The target was single-stranded DNA-binding protein from Trichomonascaceae.

Target sequence: MLKTFARSFSSTSKRADLAKFTAIGRIGSDIEISTSKNNVQYVRYPLAVQTTKSETSWFNITVFDERAIDFMSQYLNRGSTVYVEADASMSNYTSTAGENRHSLQLVQSTISPIIYRNKREDVEGEANAEA

Starting nanobody, numbered sequentially along the chain: QVQLQESGGGLVQAGGSLRLSCATSTHISSFIWAAWFRQAPGKEREFVAVLVISTGLTDYANSVKNRFTISRDNAKNTVYLQMNSLKPEDTAVYYCAAWSPRYSSSSNPYAPNWGQGTQVTVSS

The predicted pose of the binder on its target:
Amino acid sequence: MLKTFARSFSSTSKRADLAKFTAIGRIGSDIEISTSKNNVQYVRYPLAVQTTKSETSWFNITVFDERAIDFMSQYLNRGSTVYVEADASMSNYTSTAGENRHSLQLVQSTISPIIYRNKREDVEGEANAEA
Amino acid sequence: QVQLQESGGGLVQAGGSLRLSCATSTHISSFIWAAWFRQAPGKEREFVAVLVISTGLTDYANSVKNRFTISRDNAKNTVYLQMNSLKPEDTAVYYCAAWSPRYSSSSNPYAPNWGQGTQVTVSS
Repeated sequence: MLKTFARSFSSTSKRADLAKFTAIGRIGSDIEISTSKNNVQYVRYPLAVQTTKSETSWFNITVFDERAIDFMSQYLNRGSTVYVEADASMSNYTSTAGENRHSLQLVQSTISPIIYRNKREDVEGEANAEA
Repeated sequence: QVQLQESGGGLVQAGGSLRLSCATSTHISSFIWAAWFRQAPGKEREFVAVLVISTGLTDYANSVKNRFTISRDNAKNTVYLQMNSLKPEDTAVYYCAAWSPRYSSSSNPYAPNWGQGTQVTVSS
């Protein structure tokens, strides 16, 4: 058997492995700050991404960066269009029924608002607002 | 600091066409997105069109869909807005914006850089 030179081998010259998620989508909920059991503040929000004319994909995005949390809670609302980058990983866990499950984890690394939405735009009880 | 300079505005009759240009002082591929906004007198600045530079994905405000086209020329570091079938309601100052993590506003990393604006006036 003829052995090829090391080139066929070594894709292991070291750069850190990379898994990134990038999208433009709409924020699907109000931005609310949560606190973990370890007193870490975070935001978790759904991002709606239209992947076909008839299908929307929903991605749960988690934010730990304090500056991003402060910005998002003050300025971004449901329906805002944003560009998002996130670090992607799979979280493995066992369900209460004992089944092994896998969940995509997306930790936000970058956000840039493109279109803002005003939370006050929801006109309570005003009949003409629906016209 | 990144500089954006709009040009190509002017006076045009309703039904006419105009092409706006936004020249960037850095390579266009260094931005994540570029966009056009407009502001009519007495109104808030409103979204017109956006282009994701790396993918070519575009989106438009409903009021301009099928009449306006955003595009770019990488060799010229320029973003364009082709405006067809112009209406008097399209009269506004048009602003170019571009964003990346590296070239955001100096005081707000979430905000894009803005151009100076170019006036478009559509006569009836």

All structures and effects described here came from computation, and none was measured by experiment.

The first candidate, S100G, was predicted to bind the target less tightly than the starting design, which remained the incumbent. Neither serine nor glycine at this CDR3 position held a steady target contact. The pose nevertheless shifted, and binder Trp33 and Tyr110 lost their packing on target Ile114 and Ile111, respectively. Glycine may have loosened the loop that positioned the contacting residues.

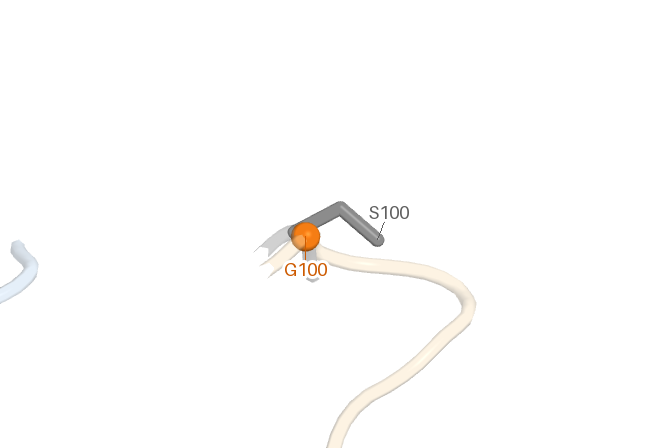
The S100G swap, with the old side chain gray and the new one orange; target residues, blue in close-ups, are too distant to appear here. The close-ups each come from a single predicted structure, whose polar contacts are dashed; the text goes by what most predictions agree on, which may be fewer bonds.

The predicted affinity conferred by L57S+N108R+Y110K trailed that of the incumbent. Binder Tyr110 had packed against target Ala68, Phe71 and Ile111 and hydrogen-bonded to the Ala68 backbone, whereas binder Leu57 and Asn108 had only grazed target Ile24 and Phe71, respectively. The candidate could not be placed reliably. Two new positive charges plausibly suited the nonpolar Phe71 patch poorly.

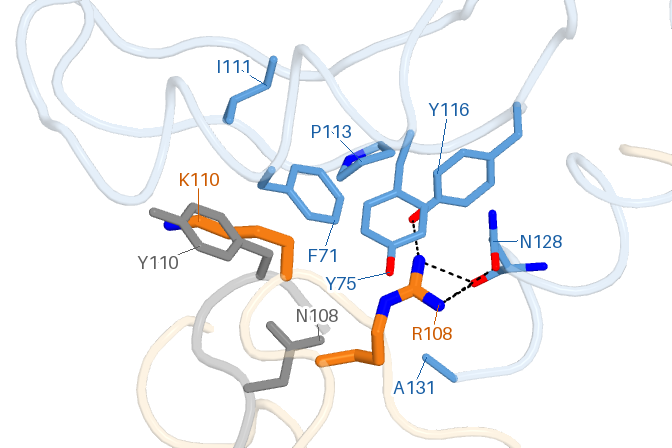
Y110K and N108R, with target Phe71, Tyr75, Ile111, Pro113 and Tyr116.

When the binder carried V50K+V52I+P101V, its modelled affinity fell sharply. In CDR2, Val50 had rested on target Ile114 and Val52 on target Ile24, while Pro101 in CDR3 had just reached target Thr110. No dependable pose emerged. Burying lysine against isoleucine would be costly, although the swaps were not tested separately.

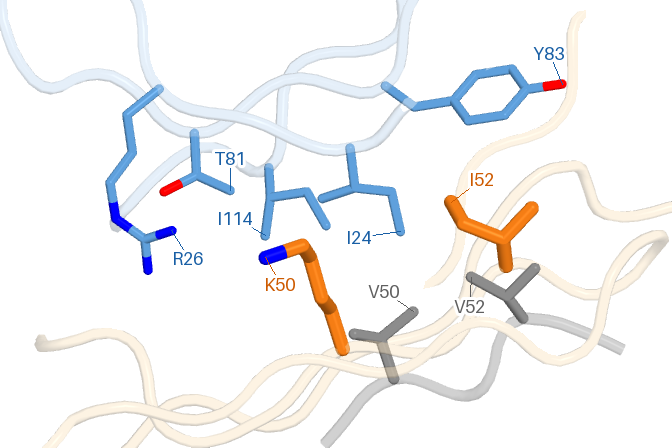
V50K and V52I, with target Ile24, Arg26, Tyr83 and Ile114.

Tighter binding was computed for I32L, which became the incumbent. This CDR1 residue lay against target Tyr83 both before and after the swap. Elsewhere, binder Trp33 gained packing on target Ser112, framework Phe37 met target Ile114, and binder Val50 exchanged Ile114 for target Ile24. Moving the side-chain branch may have let these residues settle more favorably.

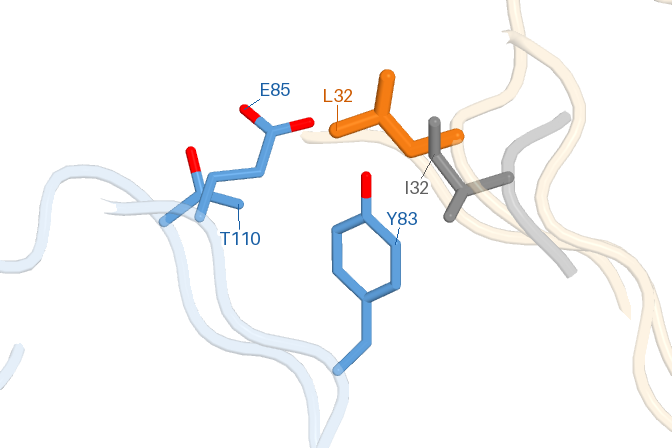
I32L, with target Tyr83, Glu85 and Thr110.

As for the N108I variant, it was predicted to bind far worse than the Leu32 incumbent. Asn108 in CDR3 had only brushed target Phe71 and Tyr116, and the isoleucine candidate had no reliable placement. Such light contacts did not explain the loss; the loop may have accommodated a β-branched residue poorly.

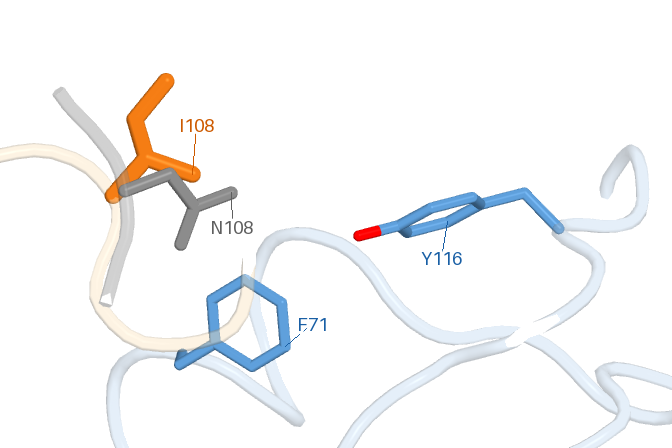
N108I laid onto the earlier design's pose, with target Phe71 and Tyr116.

What P101G+Y110L+A111T produced in the model was much weaker binding, with the pose unresolved. Binder Pro101 and Ala111 had lacked steady contacts. Binder Tyr110, however, had hydrogen-bonded to the target backbone at Arg67 and Ala68, packed against Ala68, Phe71 and Ile111, and bonded through its own backbone to target Ser112. Leucine cannot supply side-chain hydrogen bonds, which may have mattered in this arrangement.

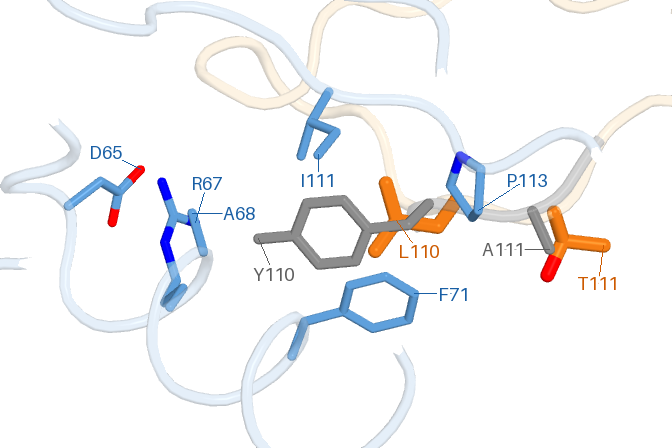
Y110L and A111T, with target Arg67, Ala68, Phe71 and Ile111.

The S107P+N108G+Y110L candidate was predicted to bind far less tightly than the incumbent. Binder Ser107 had made no lasting contact and Asn108 only marginal ones, and the new contacts could not be established. Removal of the well-connected Tyr110 was shared with the preceding candidate and was a plausible, though unisolated, cause.

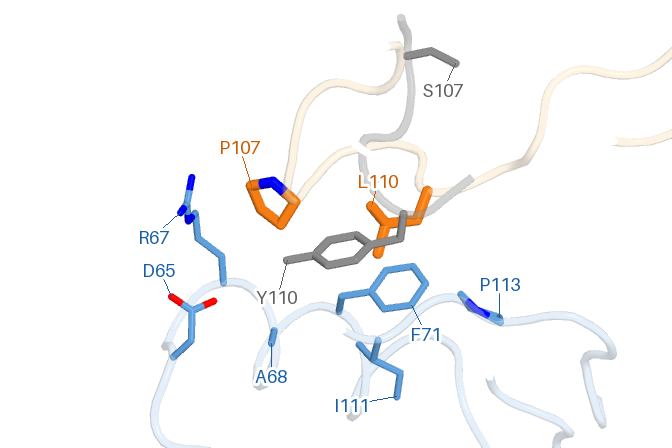
Y110L and S107P, with target Arg67, Ala68, Phe71 and Ile111.

The affinity computed for W99M fell short of the incumbent's. Trp99 in CDR3 had covered target Thr110 and Ser112, but the slimmer methionine retained only Ser112. As the pose shifted, binder Trp33 lost its packing on Ser112, and binder Tyr110 gave up target Ile111 and its hydrogen bond to Ala68 while gaining Pro113. The indole had apparently helped to brace the earlier arrangement.

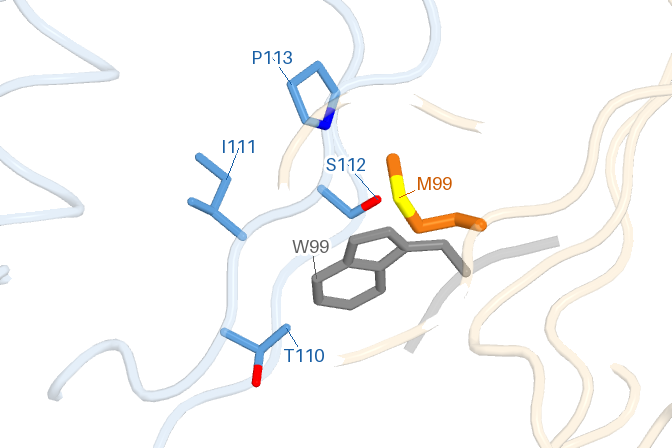
W99M, with target Thr110, Ile111, Ser112 and Pro113.

When the binder carried L32I+W99M+N108G, its predicted affinity rose, and this candidate became the incumbent. The restored Ile32 contacted target Ser112 as well as Tyr83, Met99 skimmed target Ser112 and Pro113, and Gly108 lightly met target Tyr75 instead of Phe71 and Tyr116. In the shifted pose, binder Trp33 traded packing on target Tyr83 and Ser112 for packing on Pro113 and a hydrogen bond to its backbone. Binder Val50 regained target Ile114, and Phe37 lost it. Because W99M alone had been unfavorable, the benefit appeared to depend on the combination, perhaps with glycine allowing CDR3 to reseat.

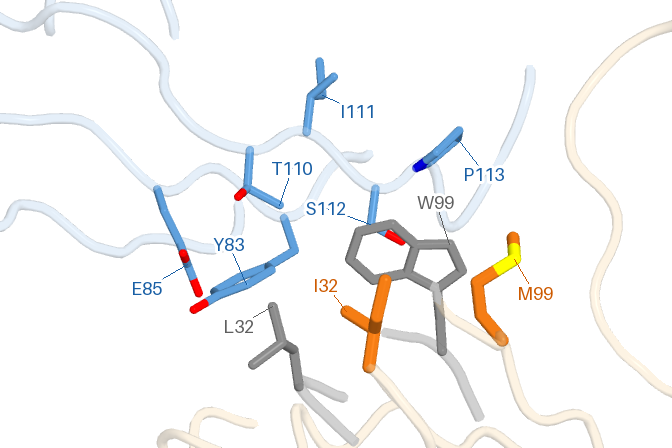
L32I and W99M, with target Tyr83, Thr110, Ser112 and Pro113.

Much weaker binding was computed for V52Y+P109I+Y110F, which yielded no trustworthy pose. Binder Val52 had fitted against target Ile24 and Tyr83, and binder Pro109 against target Tyr75 and Tyr116. In the incumbent, Tyr110 now lay on target Phe71 and Pro113, its backbone hydrogen-bonded to Tyr116. Crowding at position 52 or loss of the rigid proline seemed likelier causes than removal of the Tyr110 hydroxyl.

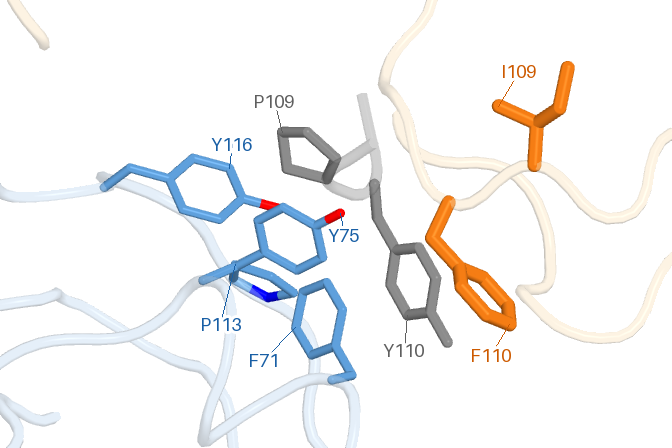
Y110F and P109I laid onto the earlier design's pose, with target Phe71, Tyr75, Pro113 and Tyr116.

As for S54R+S107P+Y110L, it was predicted to bind about as well as the incumbent and was not retained. Ser54 in CDR2 had scarcely reached target Tyr83 and Glu85, whereas arginine formed a salt bridge with Glu85. Binder Pro107 made a glancing contact with target Tyr75, and Leu110 preserved the tyrosine's contacts. The cost of desolvating the charges may have offset the new bridge.

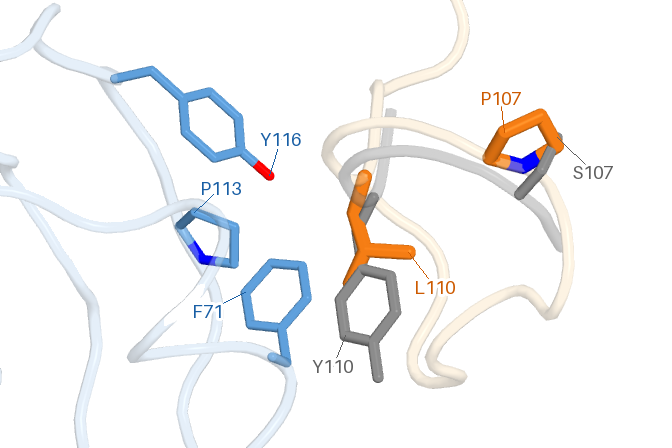
Y110L and S107P, with target Phe71, Pro113 and Tyr116.

What A34M+S54R+S107P produced was essentially unaltered predicted binding, so the incumbent stood. Position 34 in CDR1 had no steady target contact as either alanine or methionine. Binder Arg54 again paired with target Glu85, and Pro107 again grazed target Tyr75. The salt bridge thus came without a net gain in either combination.

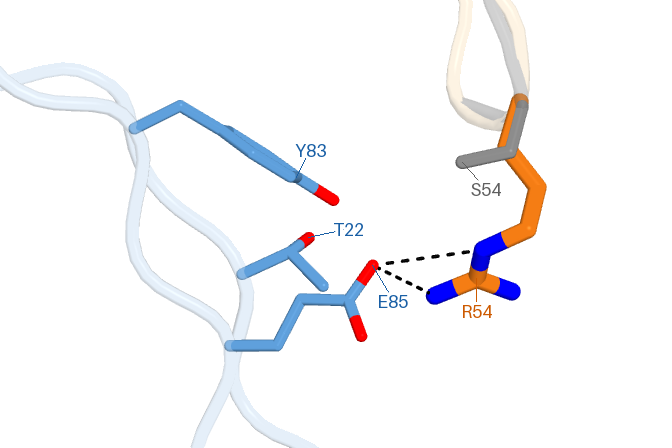
S54R, with target Thr22, Tyr83 and Glu85.

The V50Y+V52L+S54G candidate was predicted to bind far less tightly than the incumbent. The two binder valines had covered target Ile114, Ile24 and Tyr83, while Ser54 had been peripheral. The complex could not be modelled with confidence, but larger side chains at positions 50 and 52 may have overfilled a close hydrophobic fit against the target strands.

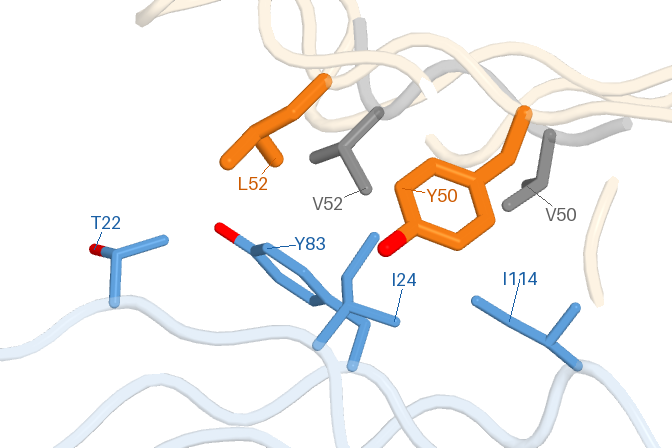
V52L and V50Y, with target Thr22, Ile24, Tyr83 and Ile114.

The modelled affinity conferred by Y110L alone roughly equalled that of the incumbent, which was kept. Like tyrosine, leucine packed against target Phe71 and Pro113 and hydrogen-bonded through its backbone to Tyr116. Hydrophobic bulk therefore seemed sufficient in this pose, whereas the earlier pose had also used the tyrosine hydroxyl.

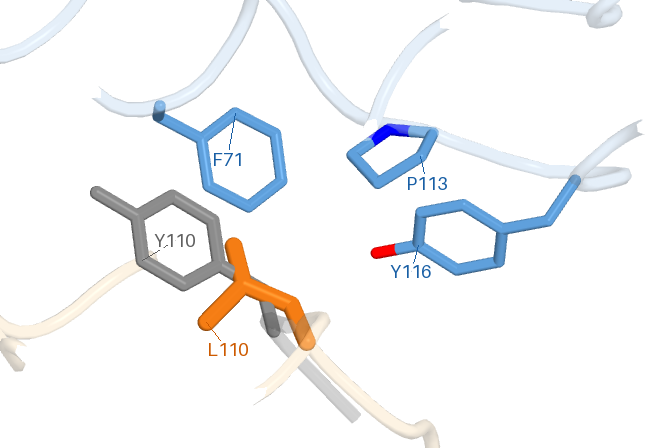
Y110L, with target Phe71, Pro113 and Tyr116.

When the binder carried V50I+L57P+R102W, its expected affinity dropped steeply and its placement became uncertain. Leu57 in CDR2 had spanned target Thr22, Ala23, Ile24 and Tyr83, binder Val50 had met target Ile114, and binder Arg102 had held no steady contact. Proline could have both removed the leucine's packing and distorted the backbone, although the other swaps may have contributed.

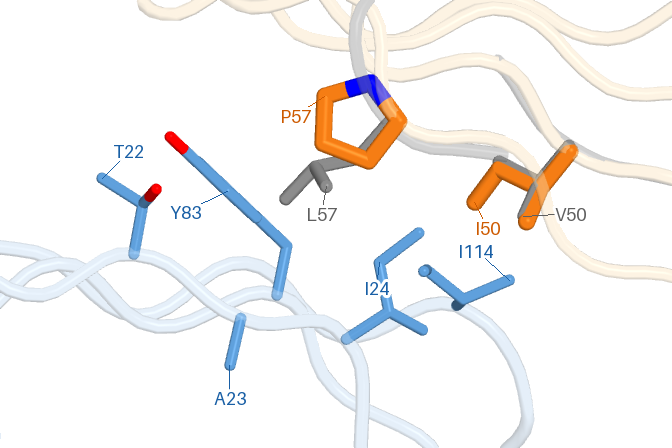
L57P and V50I laid onto the earlier design's pose, with target Thr22, Ala23, Ile24, Tyr83 and Ile114.

Tighter binding was computed for P101G+S107P+Y110L, which became the incumbent. Binder positions 101 and 107 lacked steady contacts before and after, and Leu110 kept those of tyrosine. The new packing came from the unchanged binder Tyr103, which reached target Arg67, Ala68 and Phe71. Moving a proline and adding a glycine probably reshaped CDR3. The neutral results with S107P and Y110L pointed toward P101G, but it was never tested alone and had featured in a much weaker candidate on the earlier background.

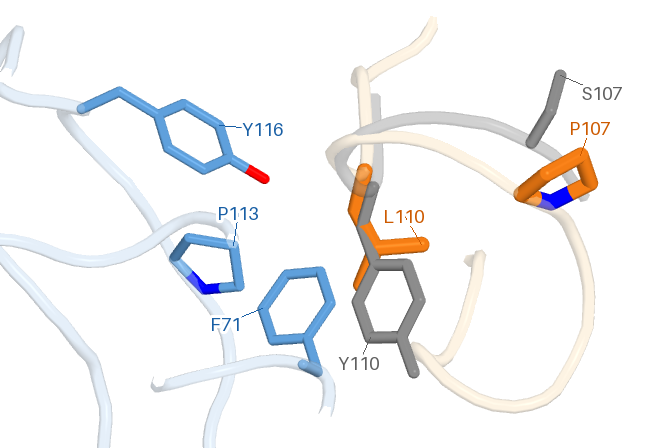
Y110L and S107P, with target Phe71, Pro113 and Tyr116.

This last candidate was the best overall. It differed from the start by W99M+P101G+S107P+N108G+Y110L and was predicted to bind far better, with a confidently modelled interface.

Final sequence: QVQLQESGGGLVQAGGSLRLSCATSTHISSFIWAAWFRQAPGKEREFVAVLVISTGLTDYANSVKNRFTISRDNAKNTVYLQMNSLKPEDTAVYYCAAMSGRYSSSPGPLAPNWGQGTQVTVSS

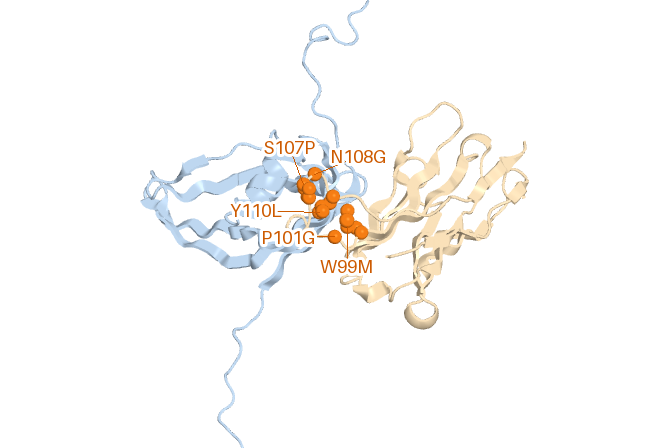
The whole final complex, with the target pale blue, the binder pale orange and the side chains that differ from the start as orange spheres.

The predictions favored a binder that covered two largely hydrophobic target surfaces. On the strands, binder Ile32 met target Tyr83 and Ser112, while Trp33 packed against target Pro113 and Ile114 and hydrogen-bonded to Ser112 and the Pro113 backbone. Framework Phe47 covered target Ile114 and Ile115. Compact valines at binder positions 50 and 52, together with Thr55 and Leu57, fitted the patch formed by target Thr22, Ile24, Tyr83 and Ile114, and binder Asp59 formed a salt bridge with target Arg26.

Around the helical surface, the models favored an aromatic Tyr103 that packed against target Phe71 and hydrogen-bonded to Asp65, a Gly108 whose backbone bonded to target Tyr75, and Pro109 against target Tyr75 and Tyr116. Binder position 110 accepted leucine or tyrosine once the pose had shifted. Disfavored candidates carried larger or charged residues in place of the CDR2 valines, serine or proline at 57, isoleucine at 108 or 109, glycine at 100, or positive charges near target Phe71, although most of these swaps were tested only in combination. An added salt bridge to target Glu85 brought no evident benefit, and the predicted gains instead accompanied swaps that repositioned side chains the binder already had.